# Designing a minibinder against single-stranded DNA-binding protein

The target was single-stranded DNA-binding protein, which coats exposed DNA strands during replication and repair. The site comprised a helix, neighbouring strands and loops, and parts of the long C-terminal tail.

Target sequence: MSVNKVILVGNVGKDPDIKYFDNGSAVANFTLATTERGYTAANGTQIPDRTEWHNIVCWRGLAKVAEQFVRKGTQVYIEGKIRSRTYDDANGVKRYVNEIYADNLELLGSRRREGEGESSYTSANESYKQPSNTSTYNSTPNVSEEDDLPF

Starting 92-residue binder: GPVRPRVKVDAYIRPDGDGYRLAFRDVDYEVRDENGNPVPLDVRFALERRRLSKDAAEFTLRARVRFRGHELVRVARDVLRRSDGRVPLRIQ

A model of the two together, with the target as the first chain:
Amino acid sequence: MSVNKVILVGNVGKDPDIKYFDNGSAVANFTLATTERGYTAANGTQIPDRTEWHNIVCWRGLAKVAEQFVRKGTQVYIEGKIRSRTYDDANGVKRYVNEIYADNLELLGSRRREGEGESSYTSANESYKQPSNTSTYNSTPNVSEEDDLPF
Amino acid sequence: GPVRPRVKVDAYIRPDGDGYRLAFRDVDYEVRDENGNPVPLDVRFALERRRLSKDAAEFTLRARVRFRGHELVRVARDVLRRSDGRVPLRIQ
């Protein structure tokens, strides 16, 4: 028995690239950056930040989720498995790539707290952050005190 | 009749500090024609939040399914309280 498990939390480097297939399936590809913070060692040495880039692959249903909810800058949590493959490039050179096939995708942080793009989930207009909070707009939402509740 | 889509969404929503997190564990969809061939479809999701109190909100997950000029909407709805670990939003 073996284990192939990858867990990542990071920021998306580019909007997902989506491909559709004749059988109705889809695949989404995007990059995810994880960063280890640098620090100053006890002897004064500066250790820089280190960023690792990961190739994320989402198939079928998760591909549609990525297409709709994932944008450059989005913070996500990914569970998945690593898969390596090789291919010959245009020059006949064998290339080796590692991909993370996502099994679980969690959108971290509210789109409302970060870049615009999309908060379609908070509006019946299905549009983005610009869409009003029409879903449950009661009397005095934003101008008053009760609108800071995340729920 | 004609083709009938099957859309399964296994999602959940959980508290996260002052906000919430939407997660997708399993999303599966398929439409086949009369001959058993797959039919392309577009599925779009929207999450609507309706605040109920300082400690609770109702979430509605909508899946809008389009294929061959048709459109239908499937929904999952539930209440998330700050004390909850997570609450499922499932469409089947």

All structures and binding outcomes described here were computed, not measured. Each step was applied to, and compared with, the parent sequence, meaning the best design up to that point.

## Step 1: R51->Y

Binder R51, on strand 3, formed a salt bridge with target D147 and lay against target F151. If tested, the prediction ran, R51->Y should come out behind the parent sequence. Tyrosine found no stable partner, and the binder shifted, losing its Y12 hydrogen bond to target N104. A neutral ring probably could not replace the charge pair.

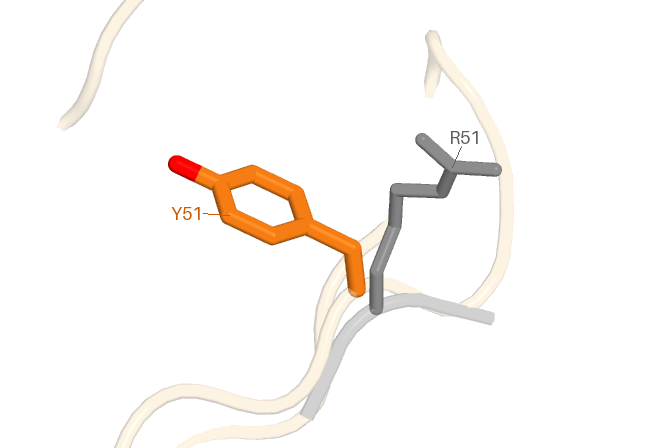
R51->Y, with the old side chain gray and the new orange; target residues, blue in close-ups, are too distant to appear here. The close-ups each come from a single predicted structure, whose polar contacts are dashed; only those that persist from model to model count as bonds in the text.

## Step 2: F45->H

Binder F45 rested on V65 and F69 of the target helix, its backbone hydrogen-bonded to target Q68. It was changed to histidine, and the predicted outcome was a steep decline in binding. The variant could not be placed reliably on the target, suggesting that a smaller, polar ring suited this hydrophobic patch poorly.

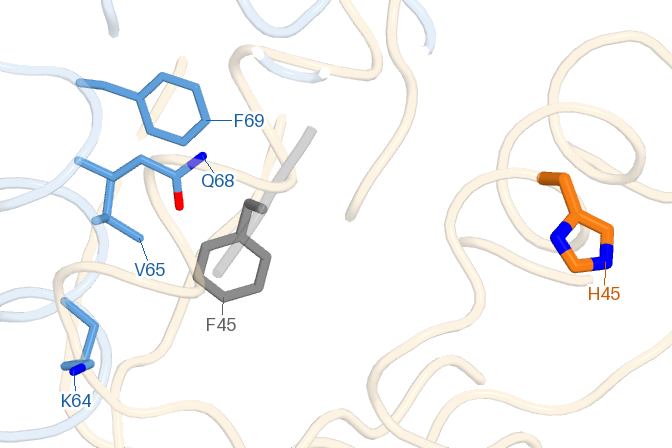
F45->H overlaid on the parent's pose, with target K64, V65, Q68 and F69.

## Step 3: R14->I/V87->T

Binder R14 made a salt bridge to target E106, while binder V87 had no lasting contact. With R14->I/V87->T, modelled binding suffered badly, and no dependable arrangement emerged. Removing the charge pair was a plausible cause, although the swaps were not separated.

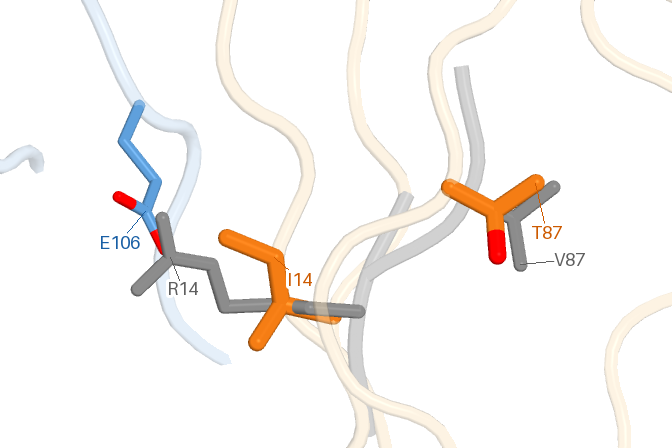
R14->I/V87->T overlaid on the parent's pose, with target E106.

## Step 4: P15->A

Binder P15, on strand 1, touched target F151. The P15->A variant was predicted to bind better and became the parent sequence. Alanine kept that contact, while the binder moved and its R21 lost a salt bridge to target E106. The contacts did not explain the gain; perhaps the strand benefited from shedding proline's backbone constraint.

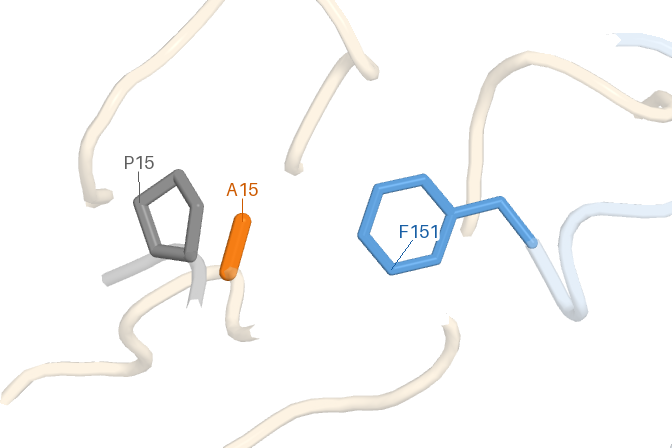
P15->A beside target F151.

## Step 5: R25->P/L47->D

Binder R25 leaned on target N104, and binder L47 grazed target S119 and S120. R25->P/L47->D was expected to weaken binding greatly, and it yielded no convincing complex. Proline might have distorted strand 2, or aspartate might have brought charge into an unsuitable setting.

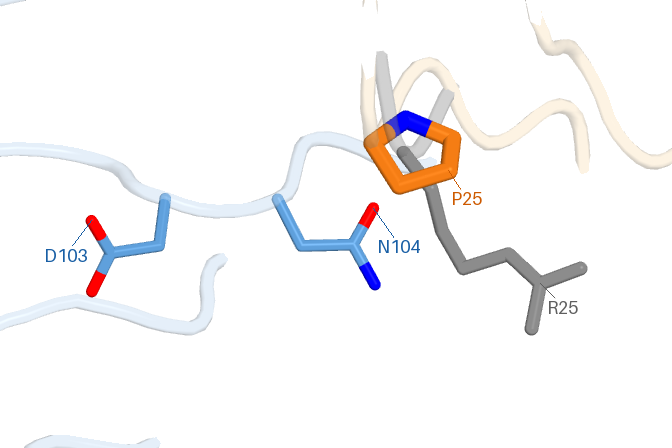
R25->P with target D103 and N104.

## Step 6: R44->V

Binder R44 only brushed target Q68. In a test, R44->V would be expected to finish about level with the parent sequence, which was retained. Valine brushed the same residue, and a shift let the backbone of binder V43 hydrogen-bond to target K64. The arginine apparently contributed little.

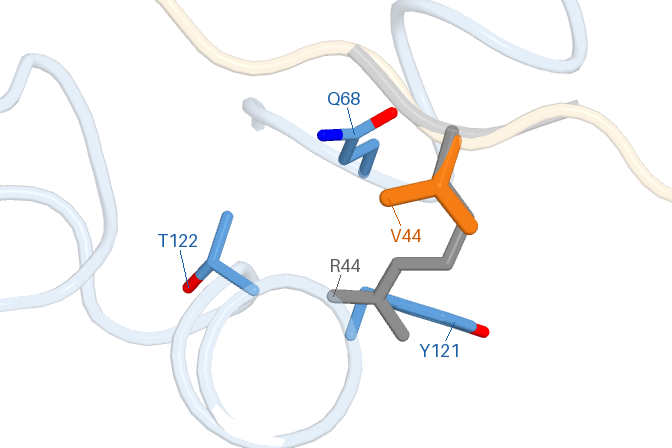
R44->V with target Q68, Y121 and T122.

## Step 7: R25->P/A46->L

Binder R25 lay against target N104, and binder A46 skimmed target Q68. The swaps R25->P/A46->L were made, and the computed result was a large decline. Proline made only glancing contact, leucine reached target N138, and binder D42 lost its salt bridge to target K64, despite gains elsewhere. Both variants containing R25->P fared badly, casting suspicion on the proline without isolating it.

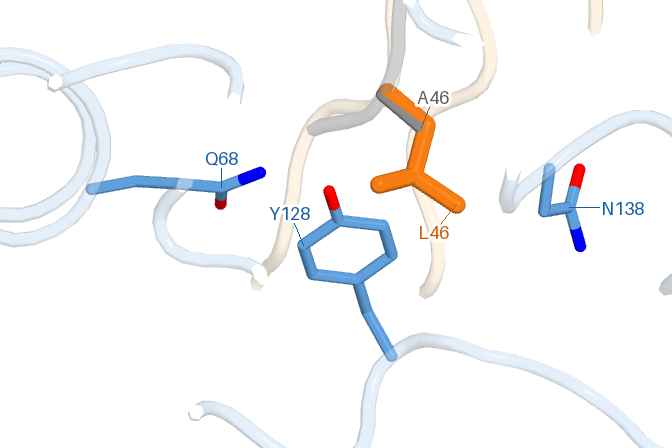
A46->L with target Q68, Y128 and N138.

## Step 8: L22->Q

Binder L22, on strand 2, met target L107 through both backbone hydrogen bonding and packing. With L22->Q, predicted binding suffered. Glutamine preserved the backbone bond but settled against target Y121 instead. A polar amide was probably a poorer neighbour for the target's leucine.

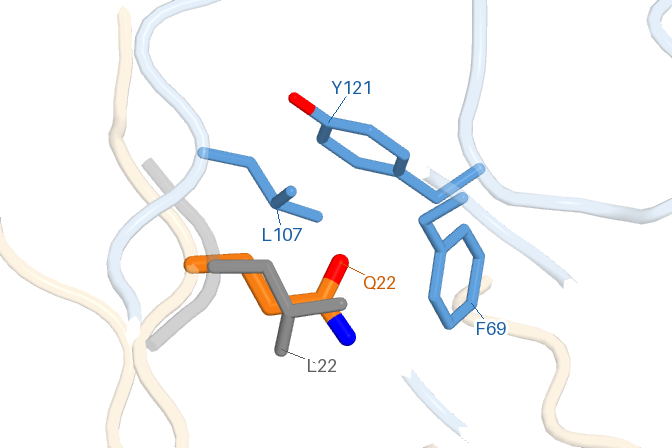
L22->Q with target F69, L107 and Y121.

## Step 9: V27->Y/S53->Y

Binder V27 sat against target G61, and binder S53 barely reached target F151. The V27->Y/S53->Y variant was dropped, being predicted to bind far worse. Its position on the target was uncertain. Glycine allows a close approach to a helix, so tyrosine at position 27 may have been too bulky, though the other swap could also have contributed.

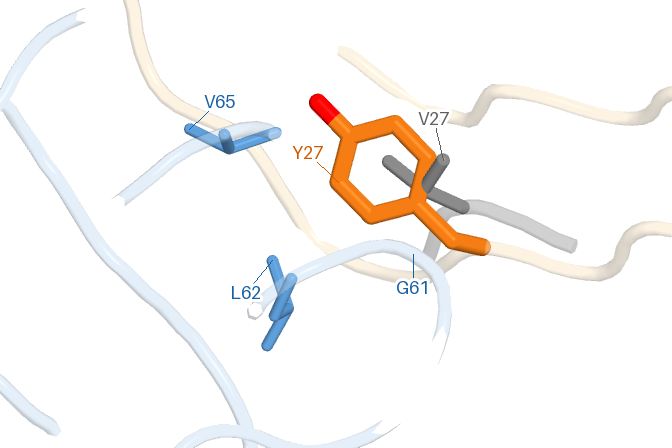
V27->Y overlaid on the parent's pose, with target G61, L62 and V65.

## Step 10: F67->Y/R81->K

Binder F67 had no persistent target contact, and binder R81 grazed target F151. F67->Y/R81->K was expected to improve binding, and both swaps were carried forward. Neither new residue held a contact, and the repositioned binder lost the packing of its R25 against target N104. The contacts left this improvement unexplained.

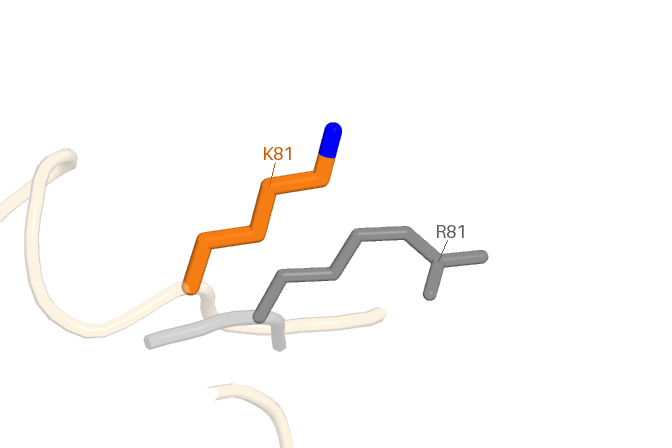
R81->K, with no target residue near enough to show.

## Step 11: F24->Y/P38->R

Binder F24 covered target V65 and F69 and paired its backbone with target L105; binder P38 touched target N23. If tested, F24->Y/P38->R would be expected to fall far behind the parent sequence. No trustworthy placement was found. Burying a hydroxyl against hydrophobic residues could have been costly, but so could altering the loop.

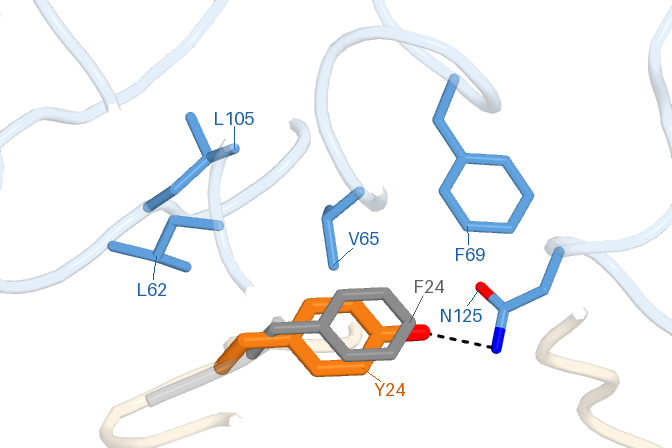
F24->Y with target L62, V65, F69, L105 and N125.

## Step 12: P5->M/L41->P

Neither binder P5, on strand 1, nor binder L41, in a loop, steadily touched the target. The swaps P5->M/L41->P were made, and the predicted outcome was an improvement, so both entered the parent sequence.

Methionine made no lasting contact, but the new proline's backbone hydrogen-bonded to target K64. As the binder shifted, its D28 gained a salt bridge to target R60, and its Y29 gained hydrogen bonds to target G24 and R60. Binder V27 gave up a backbone bond to target G61. Proline may have stiffened the loop in a useful shape, although neither swap was tried alone.

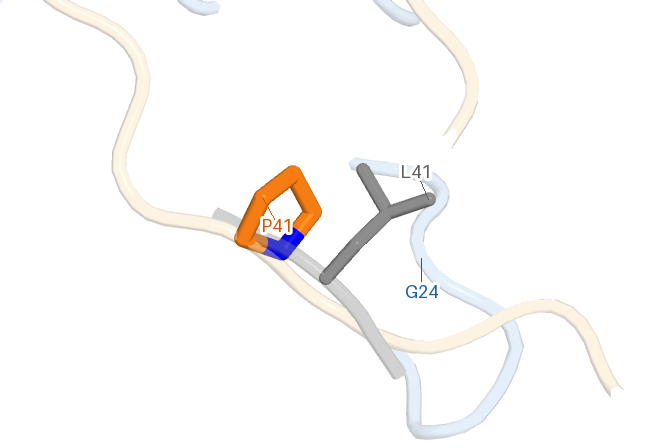
L41->P with target G24.

## Step 13: V43->L/F45->G

Binder V43 touched target K64, while binder F45 spanned target K64, V65 and F69 and made a backbone bond to target Q68. Under V43->L/F45->G, computed binding suffered severely, leaving no reliable complex. Glycine probably left the hydrophobic patch uncovered, consistent with step 2, though leucine's share was unknown.

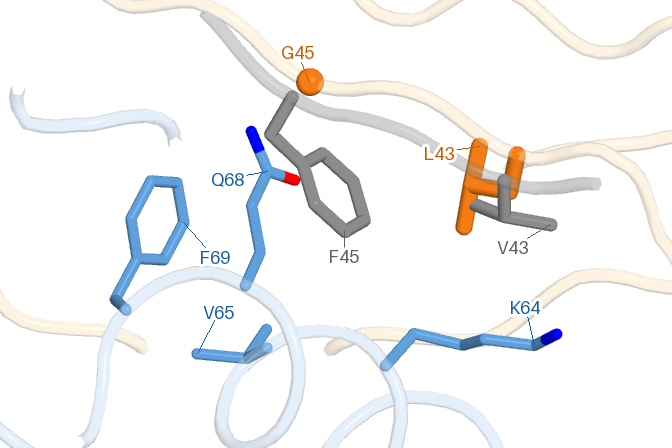
V43->L/F45->G overlaid on the parent's pose, with target K64, V65, Q68 and F69.

## Step 14: Y20->D/F24->A

Binder Y20 rested against target D147, and binder F24 still met target V65, F69 and L105. The Y20->D/F24->A variant was discarded, with far weaker predicted binding and no well-defined placement. Alanine could have left a cavity beside the helix, while aspartate could have repelled the acidic tail.

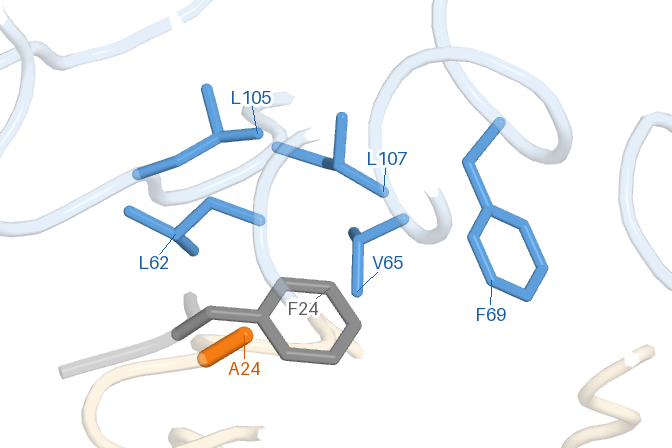
F24->A with target L62, V65, F69, L105 and L107.

## Step 15: R14->N/P40->Y

Binder R14 paired its charge with target E106, and binder P40 touched target G24. R14->N/P40->Y was expected to weaken binding. Asparagine reduced the salt bridge to a hydrogen bond, while tyrosine lay along target N23, G24 and S25 and added a backbone bond. Among other rearrangements, binder R21 regained its bridge to target E106, but binder D28 lost its bridge to target R60. The new contacts apparently did not repay the losses.

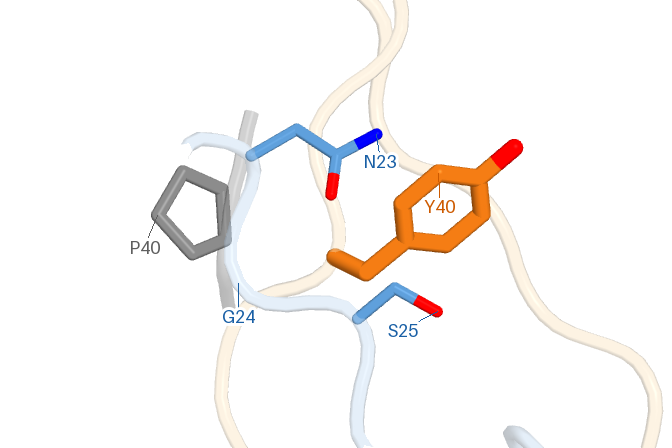
P40->Y with target N23, G24 and S25.

## Step 16: E48->D

Binder E48, on strand 3, had no regular partner on the target. If tested, E48->D would be expected to trail the parent sequence by a wide margin. The variant had no credible placement, and the contacts offered no explanation. Aspartate generally suits strands less well than glutamate, so the binder's own structure may have suffered.

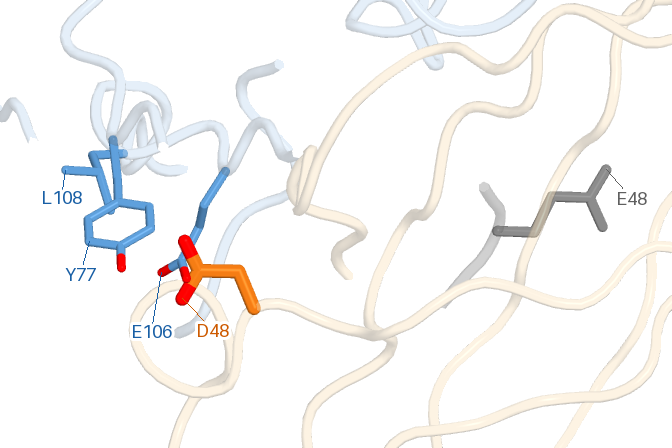
E48->D overlaid on the parent's pose, with target Y77, E106 and L108.

## Step 17: L22->I

Binder L22 now held only its backbone bond to target L107. It was changed to isoleucine, and modelled binding was essentially unchanged, so leucine stayed. Isoleucine kept the bond and nestled against target L107 and F151, but binder Y12 lost its hydrogen bond to target E106, and binder F24 left target F69. Together with step 8, this suggested that hydrophobicity mattered more here than exact shape.

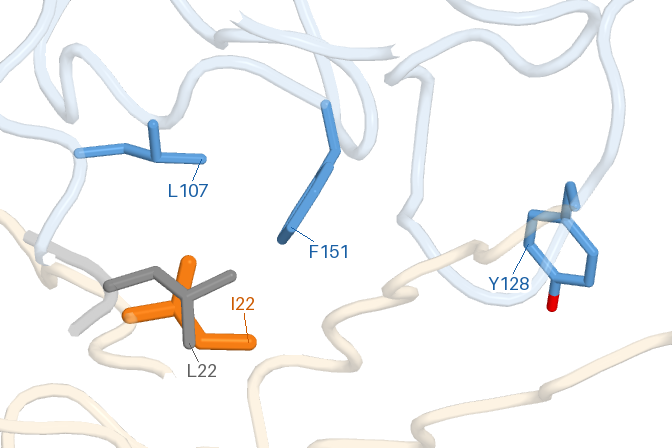
L22->I with target L107, Y128 and F151.

## Step 18: V43->E/A46->Q

Binder V43 lay against target K64, and binder A46 against target Y128. With V43->E/A46->Q, predicted binding suffered greatly. Glutamate touched the lysine without forming a salt bridge, and glutamine merely grazed target Y121. Binder Y29 lost its packing on target R60, and binder P41 its bond to target K64. The longer polar side chains may have displaced the binder along the helix.

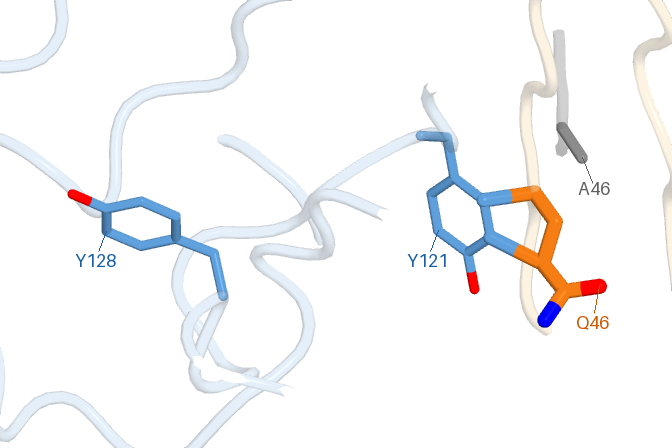
A46->Q with target Y121 and Y128.

## What the target wants from a binder

The best design arose in step 12 and carried P5->M/P15->A/L41->P/F67->Y/R81->K. It was predicted to bind far better than the start, with a confidently modelled interface.

Final sequence: GPVRMRVKVDAYIRADGDGYRLAFRDVDYEVRDENGNPVPPDVRFALERRRLSKDAAEFTLRARVRYRGHELVRVARDVLKRSDGRVPLRIQ

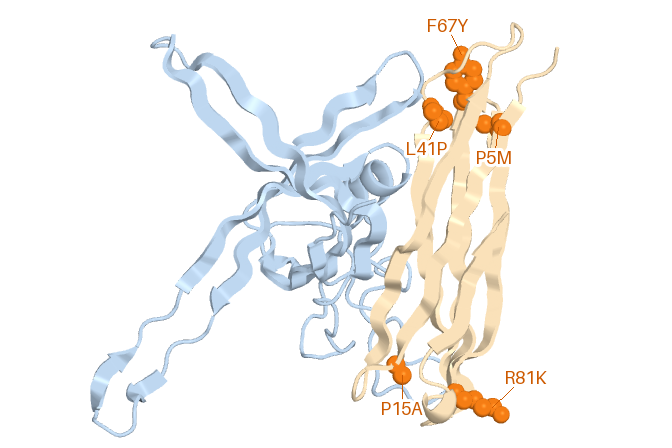
The final complex, with the target pale blue, the binder pale orange and the changed side chains as orange spheres.

The predictions favored phenylalanines at binder positions 24 and 45 over target V65 and F69, beside backbone pairing from binder 22 and 24 to target L107 and L105. Around this core, they favored a hydrophobic residue at binder 22 and, on evidence from paired swaps only, arginine at 14 facing target E106, proline at 41, and compact nonpolar side chains at 27, 43 and 46.

They disfavored variants with smaller or more polar replacements for either phenylalanine, proline at binder 25, aspartate at 48 or tyrosine at 51. Every predicted gain left the core side chains intact and came from swaps at the rim of the interface or beyond it.